The target is a pyrin domain-containing protein from Cryptodira.

Target sequence: MAKTLRDRLLDTIRELGESDLKMFKDKLNNFQPKPGFNSIRWGELERADAVEITRLLVNYYEQDYAVEVARKVLEDMDKKNLAHNLFQATEKGE

Starting antibody Fv, numbered sequentially along each chain: VH: QVQLVQSGAEVKKPGSSVKVSCKASGGTSNLGVIGWVRQAPGQGLEWVGSVYTFSGVTNYARKFQGRVTITADKSSNIAYMELTSLRFEDTAVYYCARIRLALSSSDSSSISYVMDVWGQGTTVTVSS VL: QSALTQPPSASGSPGQSVTISCTGTYNDVEKLGGVSWYQQHAGKVPKLMIFEVKKRASGVPDRFSGSKSGNTASLTVSGLQAEDEADYYCSSYDDTTWTFVFGGGTKLTVL

Predicted complex (target, then binder):
Amino acid sequence: MAKTLRDRLLDTIRELGESDLKMFKDKLNNFQPKPGFNSIRWGELERADAVEITRLLVNYYEQDYAVEVARKVLEDMDKKNLAHNLFQATEKGE
Amino acid sequence: QVQLVQSGAEVKKPGSSVKVSCKASGGTSNLGVIGWVRQAPGQGLEWVGSVYTFSGVTNYARKFQGRVTITADKSSNIAYMELTSLRFEDTAVYYCARIRLALSSSDSSSISYVMDVWGQGTTVTVSS
Amino acid sequence: QSALTQPPSASGSPGQSVTISCTGTYNDVEKLGGVSWYQQHAGKVPKLMIFEVKKRASGVPDRFSGSKSGNTASLTVSGLQAEDEADYYCSSYDDTTWTFVFGGGTKLTVL
């Protein structure tokens, strides 16, 4: 199925269980983005669900970089299977 | 589907400036991330810099730091590259290109980007 | 400062295979996560052929293939055809400086 990068990001974050989601938010809050971008503040992340986290990532980092940031956070969490799923080819993303 | 159309050729004197435009059209048409690459006559491709069009975040190759300004107007889907204090060696074709994540199979763990759509190029000639 | 080194030229006869190398300084090819290859015919714009070392871009014939060993990426053109005569550039993205680097280019001549 062809999905947008935003849709793939949401699907990946939804697969996190409650404790993994909490760790994802913590790692994302502490993530050091490339110069010119800002870290997402804890006050926005603390109560966020997967939909809200996806929106924050895309709004802070734009679509492509948001996927890179999410992948790096997942790898930092030792969630390599989920990190790799974000990079399925667009022509074959079905 | 997405096309990048650049402004026309320019002839400039040394010490002046040039501003090249790059407009996205067709398809989903947002610019996303736009990069600029130049090619002097008979030479290879050279990275100039890029802009994230929603945020305005830029990165410039060190060689052009201080002389280049890359901007975007996301409402019109136009990116711009301005190069100041032009020299004879700035004579080149200047390309814009859309930068996308390299979407790959699960057997790659690395982060990479590609230039998948290129503008037609804008010839800038610096002569006295 | 990363640099990608390519031979300035390569040649082959129709039907043969030719391989163009792209060698980084230090571990650039391994660290950069993926080498891309661009084809440029004379007077034309560059076209993405290969990304992430070995993935073909849409519409690229399967006679174009990529590989990597150590700090060297390779583009192989098998079943060489006259229209393969072009300049070929390797490129990679450096995510520590957020810049692209290009090799110097290889002029492929079909004899």

All structures and binding effects here are model predictions, and experiments might show something different.

## Step 1: Heavy 103 and 105

For this binder, tryptophan in place of heavy Leu103, with phenylalanine in place of heavy Ser105, is predicted to hinder binding. In the starting sequence these CDR-H3 residues rest against target Thr90 and graze target Phe87, respectively. The variant cannot be placed reliably on the target. The aromatic pair may crowd the loop, but neither change is tested alone, and both are dropped.

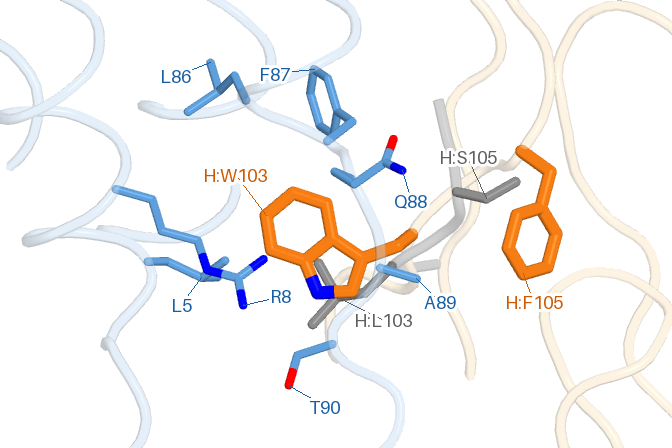
Tryptophan at heavy 103 and phenylalanine at heavy 105 near target Phe87 and Thr90, with old side chains gray, new ones orange and target residues blue. Each close-up shows one of several predicted models, with close polar atoms joined by dashes; the discussion ignores those that don't recur across predictions.

## Step 2: Heavy 58

Proline in place of heavy Thr58 brings a large predicted regression from the parent sequence. This CDR-H2 threonine has no lasting contact with the target, yet the binding mode becomes uncertain. Proline restricts the backbone and lacks an amide hydrogen, so it may disturb neighboring heavy Val57, which lies against target Gly36 and Phe37. Threonine stays.

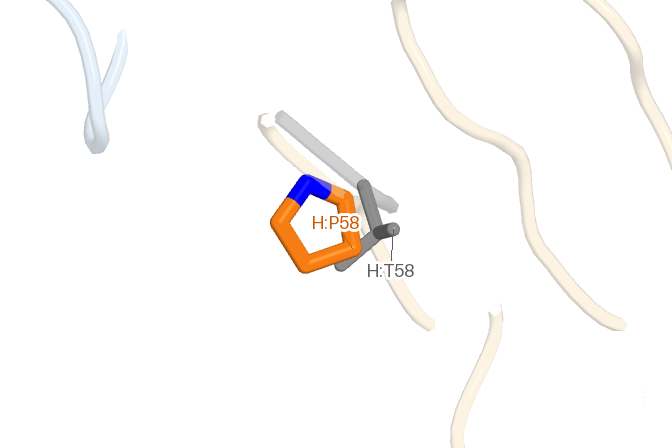
Proline in place of heavy Thr58, with no target residue close enough to draw.

## Step 3: Heavy 107

With serine in place of heavy Asp107, predicted affinity probably stays level with the parent sequence. Neither residue engages the target consistently from this CDR-H3 position, so the charge seems to matter little. Elsewhere, heavy Leu101 reaches target Leu5, while heavy Tyr113 loses its packing against target Glu68. The change is not kept.

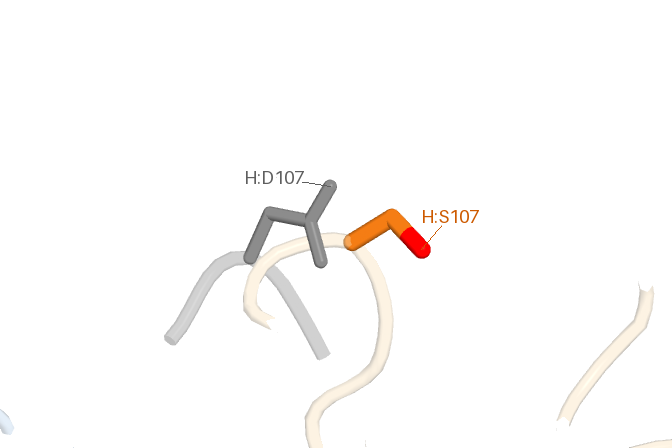
Serine in place of heavy Asp107, with no target residue in range.

## Step 4: Heavy 101

Here asparagine in place of heavy Leu101 is examined, and modelled binding is greatly diminished. The CDR-H3 leucine nestles against target Asp64, Val67 and Phe87, and its backbone hydrogen-bonds to that aspartate. The variant has no well-defined position on the target. Asparagine is similar in size but polar, which suggests that this patch needs a hydrophobic partner. Leucine remains.

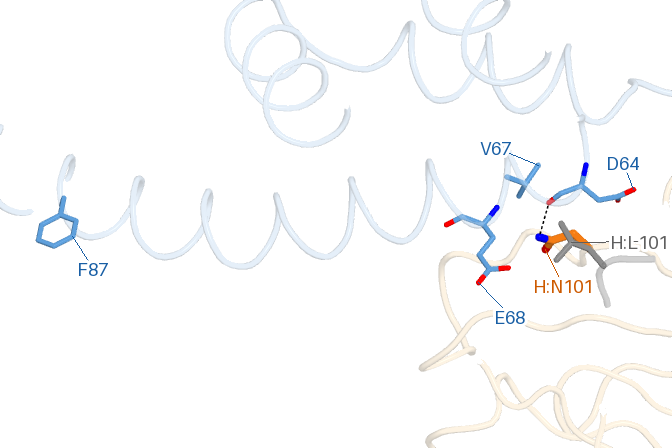
Asparagine in place of heavy Leu101, beside target Asp64, Val67 and Phe87.

## Step 5: Light 58 and 93

The computed effect of methionine in place of light Ser58 and arginine in place of light Tyr93 is strongly unfavorable. The serine, in CDR-L2, makes no regular target contact, whereas the CDR-L3 tyrosine hydrogen-bonds to target Lys34. No dependable complex emerges. Arginine could repel the lysine, although the methionine's part cannot be separated. Both changes are discarded.

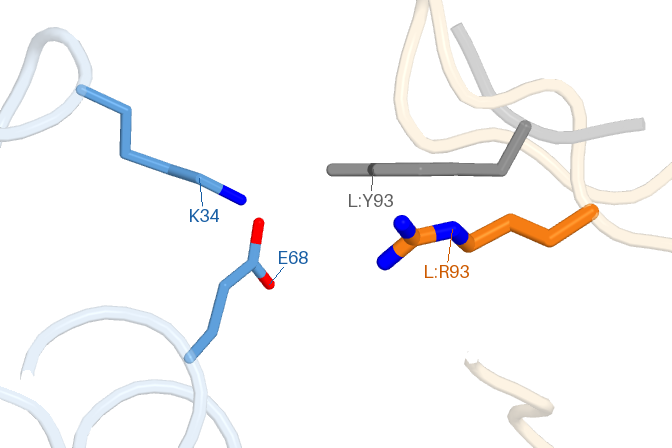
Arginine in place of light Tyr93, near target Lys34 and Glu68.

## Step 6: Heavy 101 and light 98

With tyrosine in place of heavy Leu101 and phenylalanine in place of light Trp98, predicted binding weakens sharply. The leucine covers target Val67 and Phe87, and the CDR-L3 tryptophan leans on target Lys34 and Pro35. The variant's placement is unresolved. Taken with step 4, this hints that heavy 101 needs a compact, nonpolar side chain, but the smaller ring at light 98 may also be responsible. The parent sequence stands.

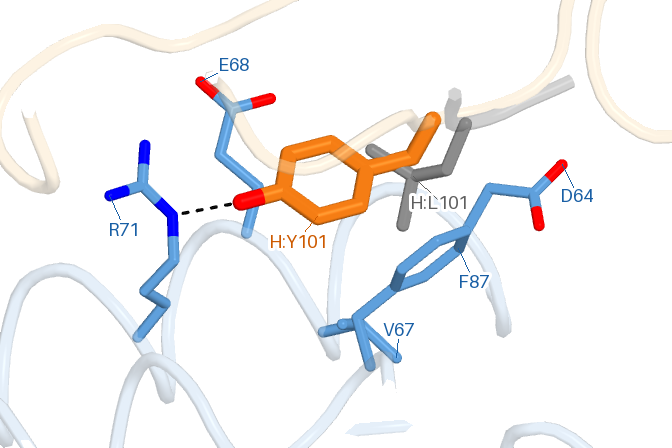
Tyrosine in place of heavy Leu101, beside target Asp64, Val67 and Phe87.

## Step 7: Heavy 100 and 113

For this binder, lysine in place of heavy Arg100, with phenylalanine in place of heavy Tyr113, is expected to hinder binding severely. Within CDR-H3, the arginine forms a salt bridge with target Asp64, and the tyrosine touches and hydrogen-bonds to target Glu68. The variant yields no trustworthy arrangement. Lysine keeps the charge but lacks arginine's forked hydrogen-bonding group, and phenylalanine lacks the hydroxyl. Either loss could matter against these acidic residues, and neither change is kept.

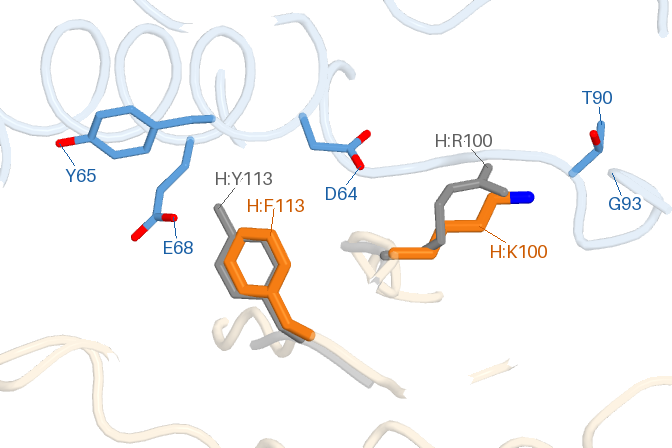
Lysine in place of heavy Arg100 and phenylalanine in place of heavy Tyr113, near target Asp64 and Glu68.

## Step 8: Light 95 and 99

Glutamate in place of light Asp95 and serine in place of light Thr99 give a predicted improvement on the parent sequence. In CDR-L3, both aspartate and glutamate form a salt bridge with target Lys72 while sitting near the like charge of target Glu68. Light 99 stays clear of the target throughout. Glutamate's longer reach might ease that arrangement, but the unchanged contacts do not explain the gain. Both changes enter the parent sequence.

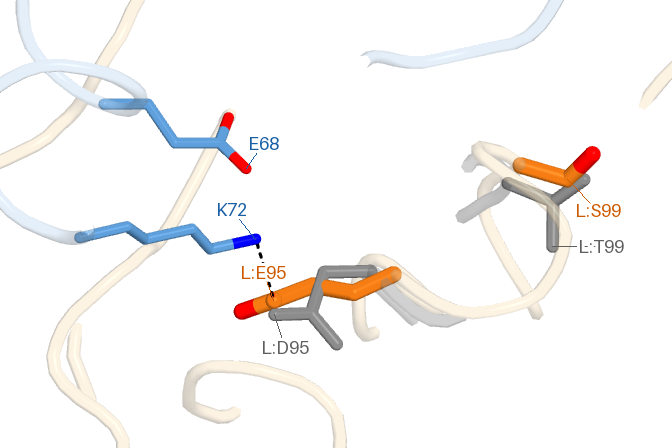
Glutamate in place of light Asp95 and serine in place of light Thr99, with target Glu68 and Lys72.

## Step 9: Heavy 105

With arginine in place of heavy Ser105, modelled affinity probably rises above that of the parent sequence. The serine only brushes target Glu91, whereas arginine hydrogen-bonds to target Asn85 and lies against target Phe87. Its long stem and polar tip plausibly suit this mixed surface. Heavy Leu101 and Leu103 also gain backbone hydrogen bonds with target Gln88, and heavy Leu103 meets target Arg71, while heavy Ile111 leaves target Phe87. Arginine is carried forward.

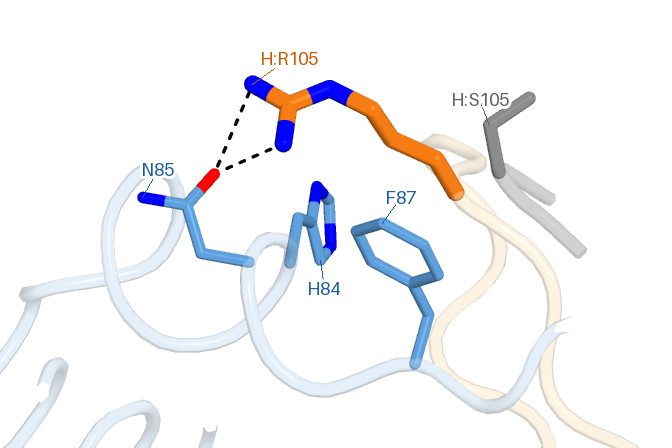
Arginine in place of heavy Ser105, beside target His84, Asn85 and Phe87.

## Step 10: Heavy 31, 54 and 55

Here glycine in place of heavy Leu31, arginine in place of heavy Phe54 and glutamine in place of heavy Ser55 are examined together. Predicted binding is enhanced. Heavy 31, in CDR-H1, has no persistent target contact before or after. In CDR-H2, the phenylalanine and serine both hydrogen-bond to target Glu62, and the ring also rests on it. Arginine gives up these contacts, while the longer glutamine lies along target Phe37 and Glu62 and hydrogen-bonds to the backbone of target Asn59.

The binder shifts, bringing heavy Val33 against target Glu62 and heavy Arg105 against target Gln88. The backbone bonds and the target Arg71 contact gained in step 9 disappear. No single change can take the credit, and all three are kept.

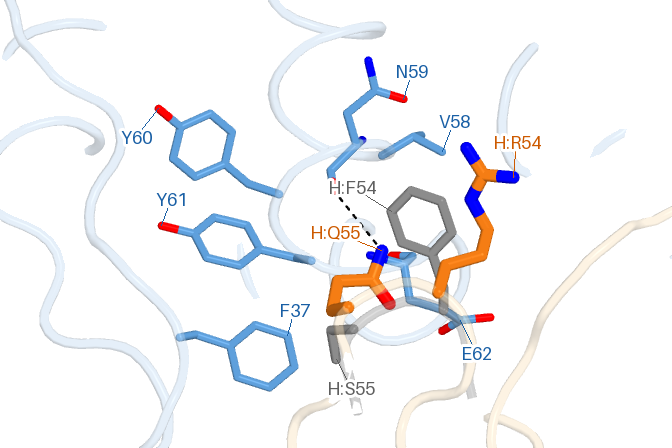
Arginine in place of heavy Phe54 and glutamine in place of heavy Ser55, near target Phe37, Asn59 and Glu62.

## Step 11: Heavy 55

The computed effect of tyrosine in place of heavy Gln55 is highly unfavorable. Tyrosine keeps the hydrogen bond to the backbone of target Asn59 and rests against that residue, but abandons target Phe37 and Glu62. Other contacts go too: heavy Val33 with target Glu62, heavy Tyr52's hydrogen bond to target Lys34, and heavy Arg105 with target Gln88. A rigid ring seems to fit less well here than a slender, flexible chain. Glutamine stays.

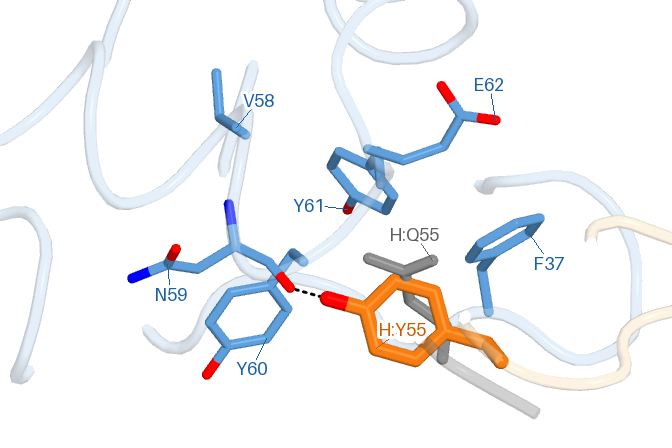
Tyrosine in place of heavy Gln55, near target Phe37, Asn59 and Glu62.

## Step 12: Heavy 52

With phenylalanine in place of heavy Tyr52, predicted binding holds steady. This CDR-H2 ring loses its hydrogen bond to target Lys34, still contacts target Phe37 and Glu62, and adds target Tyr65. Heavy Gln55 gains target Tyr60, while heavy Arg105 leaves target Gln88. The hydroxyl appears dispensable, perhaps because extra packing offsets its loss. The parent sequence keeps tyrosine.

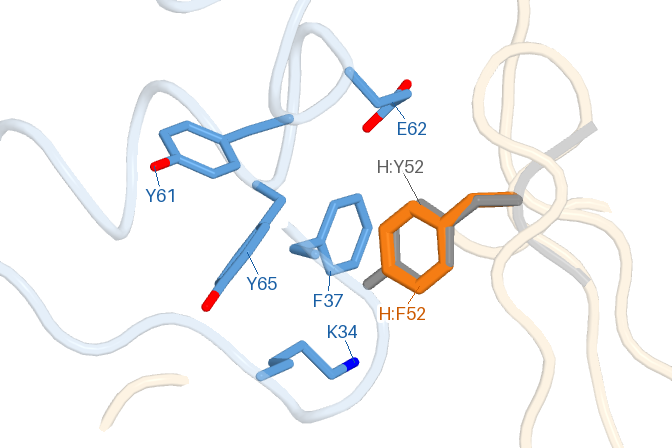
Phenylalanine in place of heavy Tyr52, among target Lys34, Phe37, Glu62 and Tyr65.

## Step 13: Heavy 113 and light 95

For this binder, histidine in place of heavy Tyr113, with proline in place of light Glu95, is predicted to hinder binding. Histidine preserves the hydrogen bond to target Glu68. Proline removes the nearby like charge, but also the salt bridge to target Lys72. Heavy Leu103 gains target Leu5, while heavy Arg105 leaves target Gln88 and heavy Ser108 loses its backbone bond to target Arg71. The missing salt bridge or a stiffened CDR-L3 could be the cause, though histidine is not ruled out. Both changes are dropped.

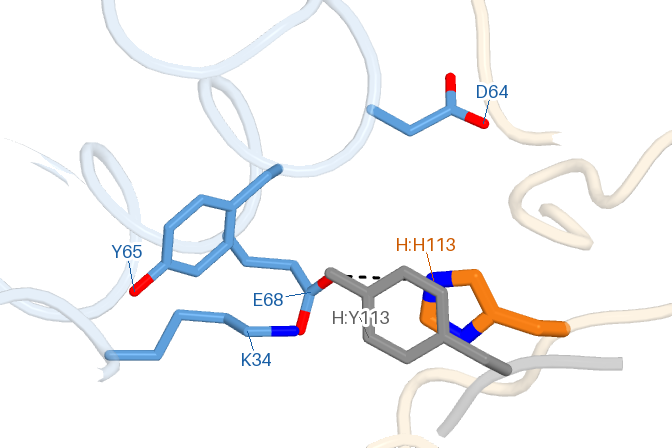
Histidine in place of heavy Tyr113, near target Tyr65 and Glu68.

## Step 14: Heavy 99

Valine in place of heavy Ile99 leaves predicted binding about where the parent sequence has it. Both side chains, at the base of CDR-H3, only skim target Asp64, so trimming a carbon probably costs little. Again heavy Leu103 gains target Leu5 and heavy Arg105 leaves target Gln88. Isoleucine remains.

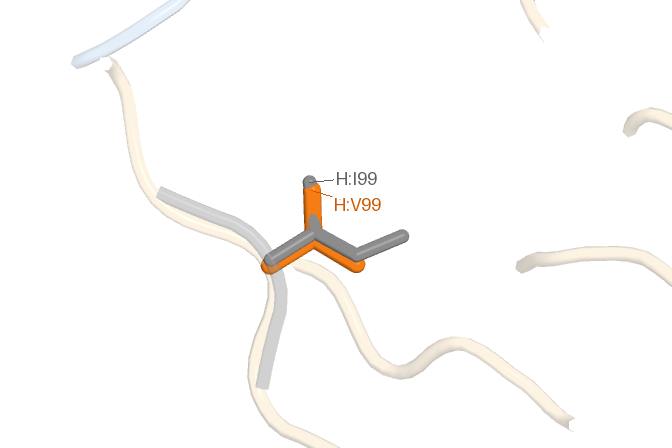
Valine in place of heavy Ile99, with no target residue near enough to show.

## Step 15: Light 55

With glutamate in place of light Lys55, computed affinity probably rises above that of the parent sequence. Neither residue holds a target contact from this CDR-L2 position. Heavy Tyr52 gains target Tyr65, heavy Leu101 and Leu103 reach target Leu5, and heavy Arg105 leaves target Gln88. Similar shifts occur in variants that do not improve, so the contacts leave the result unexplained. The charge reversal may act indirectly, and it is kept.

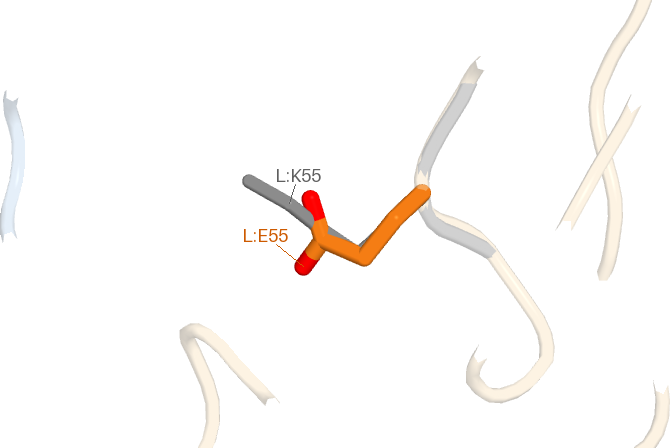
Glutamate in place of light Lys55, with the old binder laid onto the new pose and no target residue in range.

## What the predictions favor

The best design overall comes from step 15: VH: QVQLVQSGAEVKKPGSSVKVSCKASGGTSNGGVIGWVRQAPGQGLEWVGSVYTRQGVTNYARKFQGRVTITADKSSNIAYMELTSLRFEDTAVYYCARIRLALSRSDSSSISYVMDVWGQGTTVTVSS VL: QSALTQPPSASGSPGQSVTISCTGTYNDVEKLGGVSWYQQHAGKVPKLMIFEVKERASGVPDRFSGSKSGNTASLTVSGLQAEDEADYYCSSYDETTWSFVFGGGTKLTVL

It carries heavy Gly31, Arg54, Gln55 and Arg105, and light Glu55, Glu95 and Ser99. Its interface is modelled with confidence, and its predicted binding is far better than that of the start.

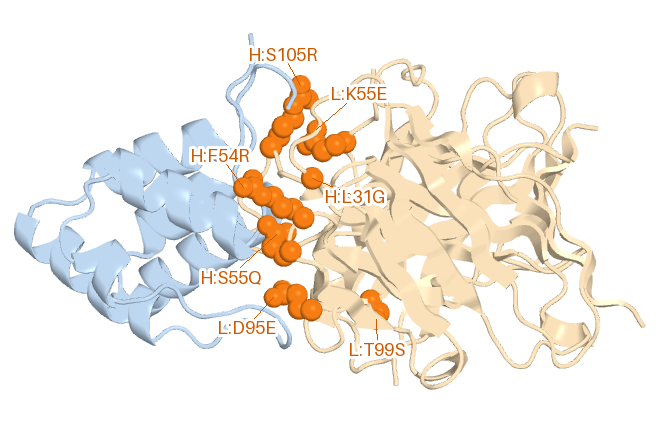
The final complex, with the target pale blue, the binder pale orange and side chains that differ from the start as orange spheres.

The predictions favor a CDR-H3 that combines hydrophobic packing with well-placed polar groups. Leucine at heavy 101 covers target Leu5, Val67 and Phe87, assisted around Phe87 by heavy Leu103 and Ile111. Heavy Arg100 and Tyr113 supply the charge and hydrogen bond for target Asp64 and Glu68, and the loop's backbone bonds to target Arg71, Phe87 and Ala89.

Around target Phe37 and Glu62, they favor an aromatic ring at heavy 52, with or without a hydroxyl, and flexible glutamine at heavy 55. Heavy Val57 and light Trp98 cover the target loop from Lys34 to Phe37. Arginine at heavy 105 and glutamate at light 55 and 95 are also favored, although the final model retains neither the arginine's contacts nor the salt bridge to target Lys72.

The predictions argue against asparagine at heavy 101, proline at heavy 58 and tyrosine at heavy 55. More tentatively, since these were tested only in pairs, they discourage large rings at heavy 101, 103 and 105, a positive charge facing target Lys34, proline at light 95, and replacing heavy Arg100 and Tyr113 together, even with close relatives.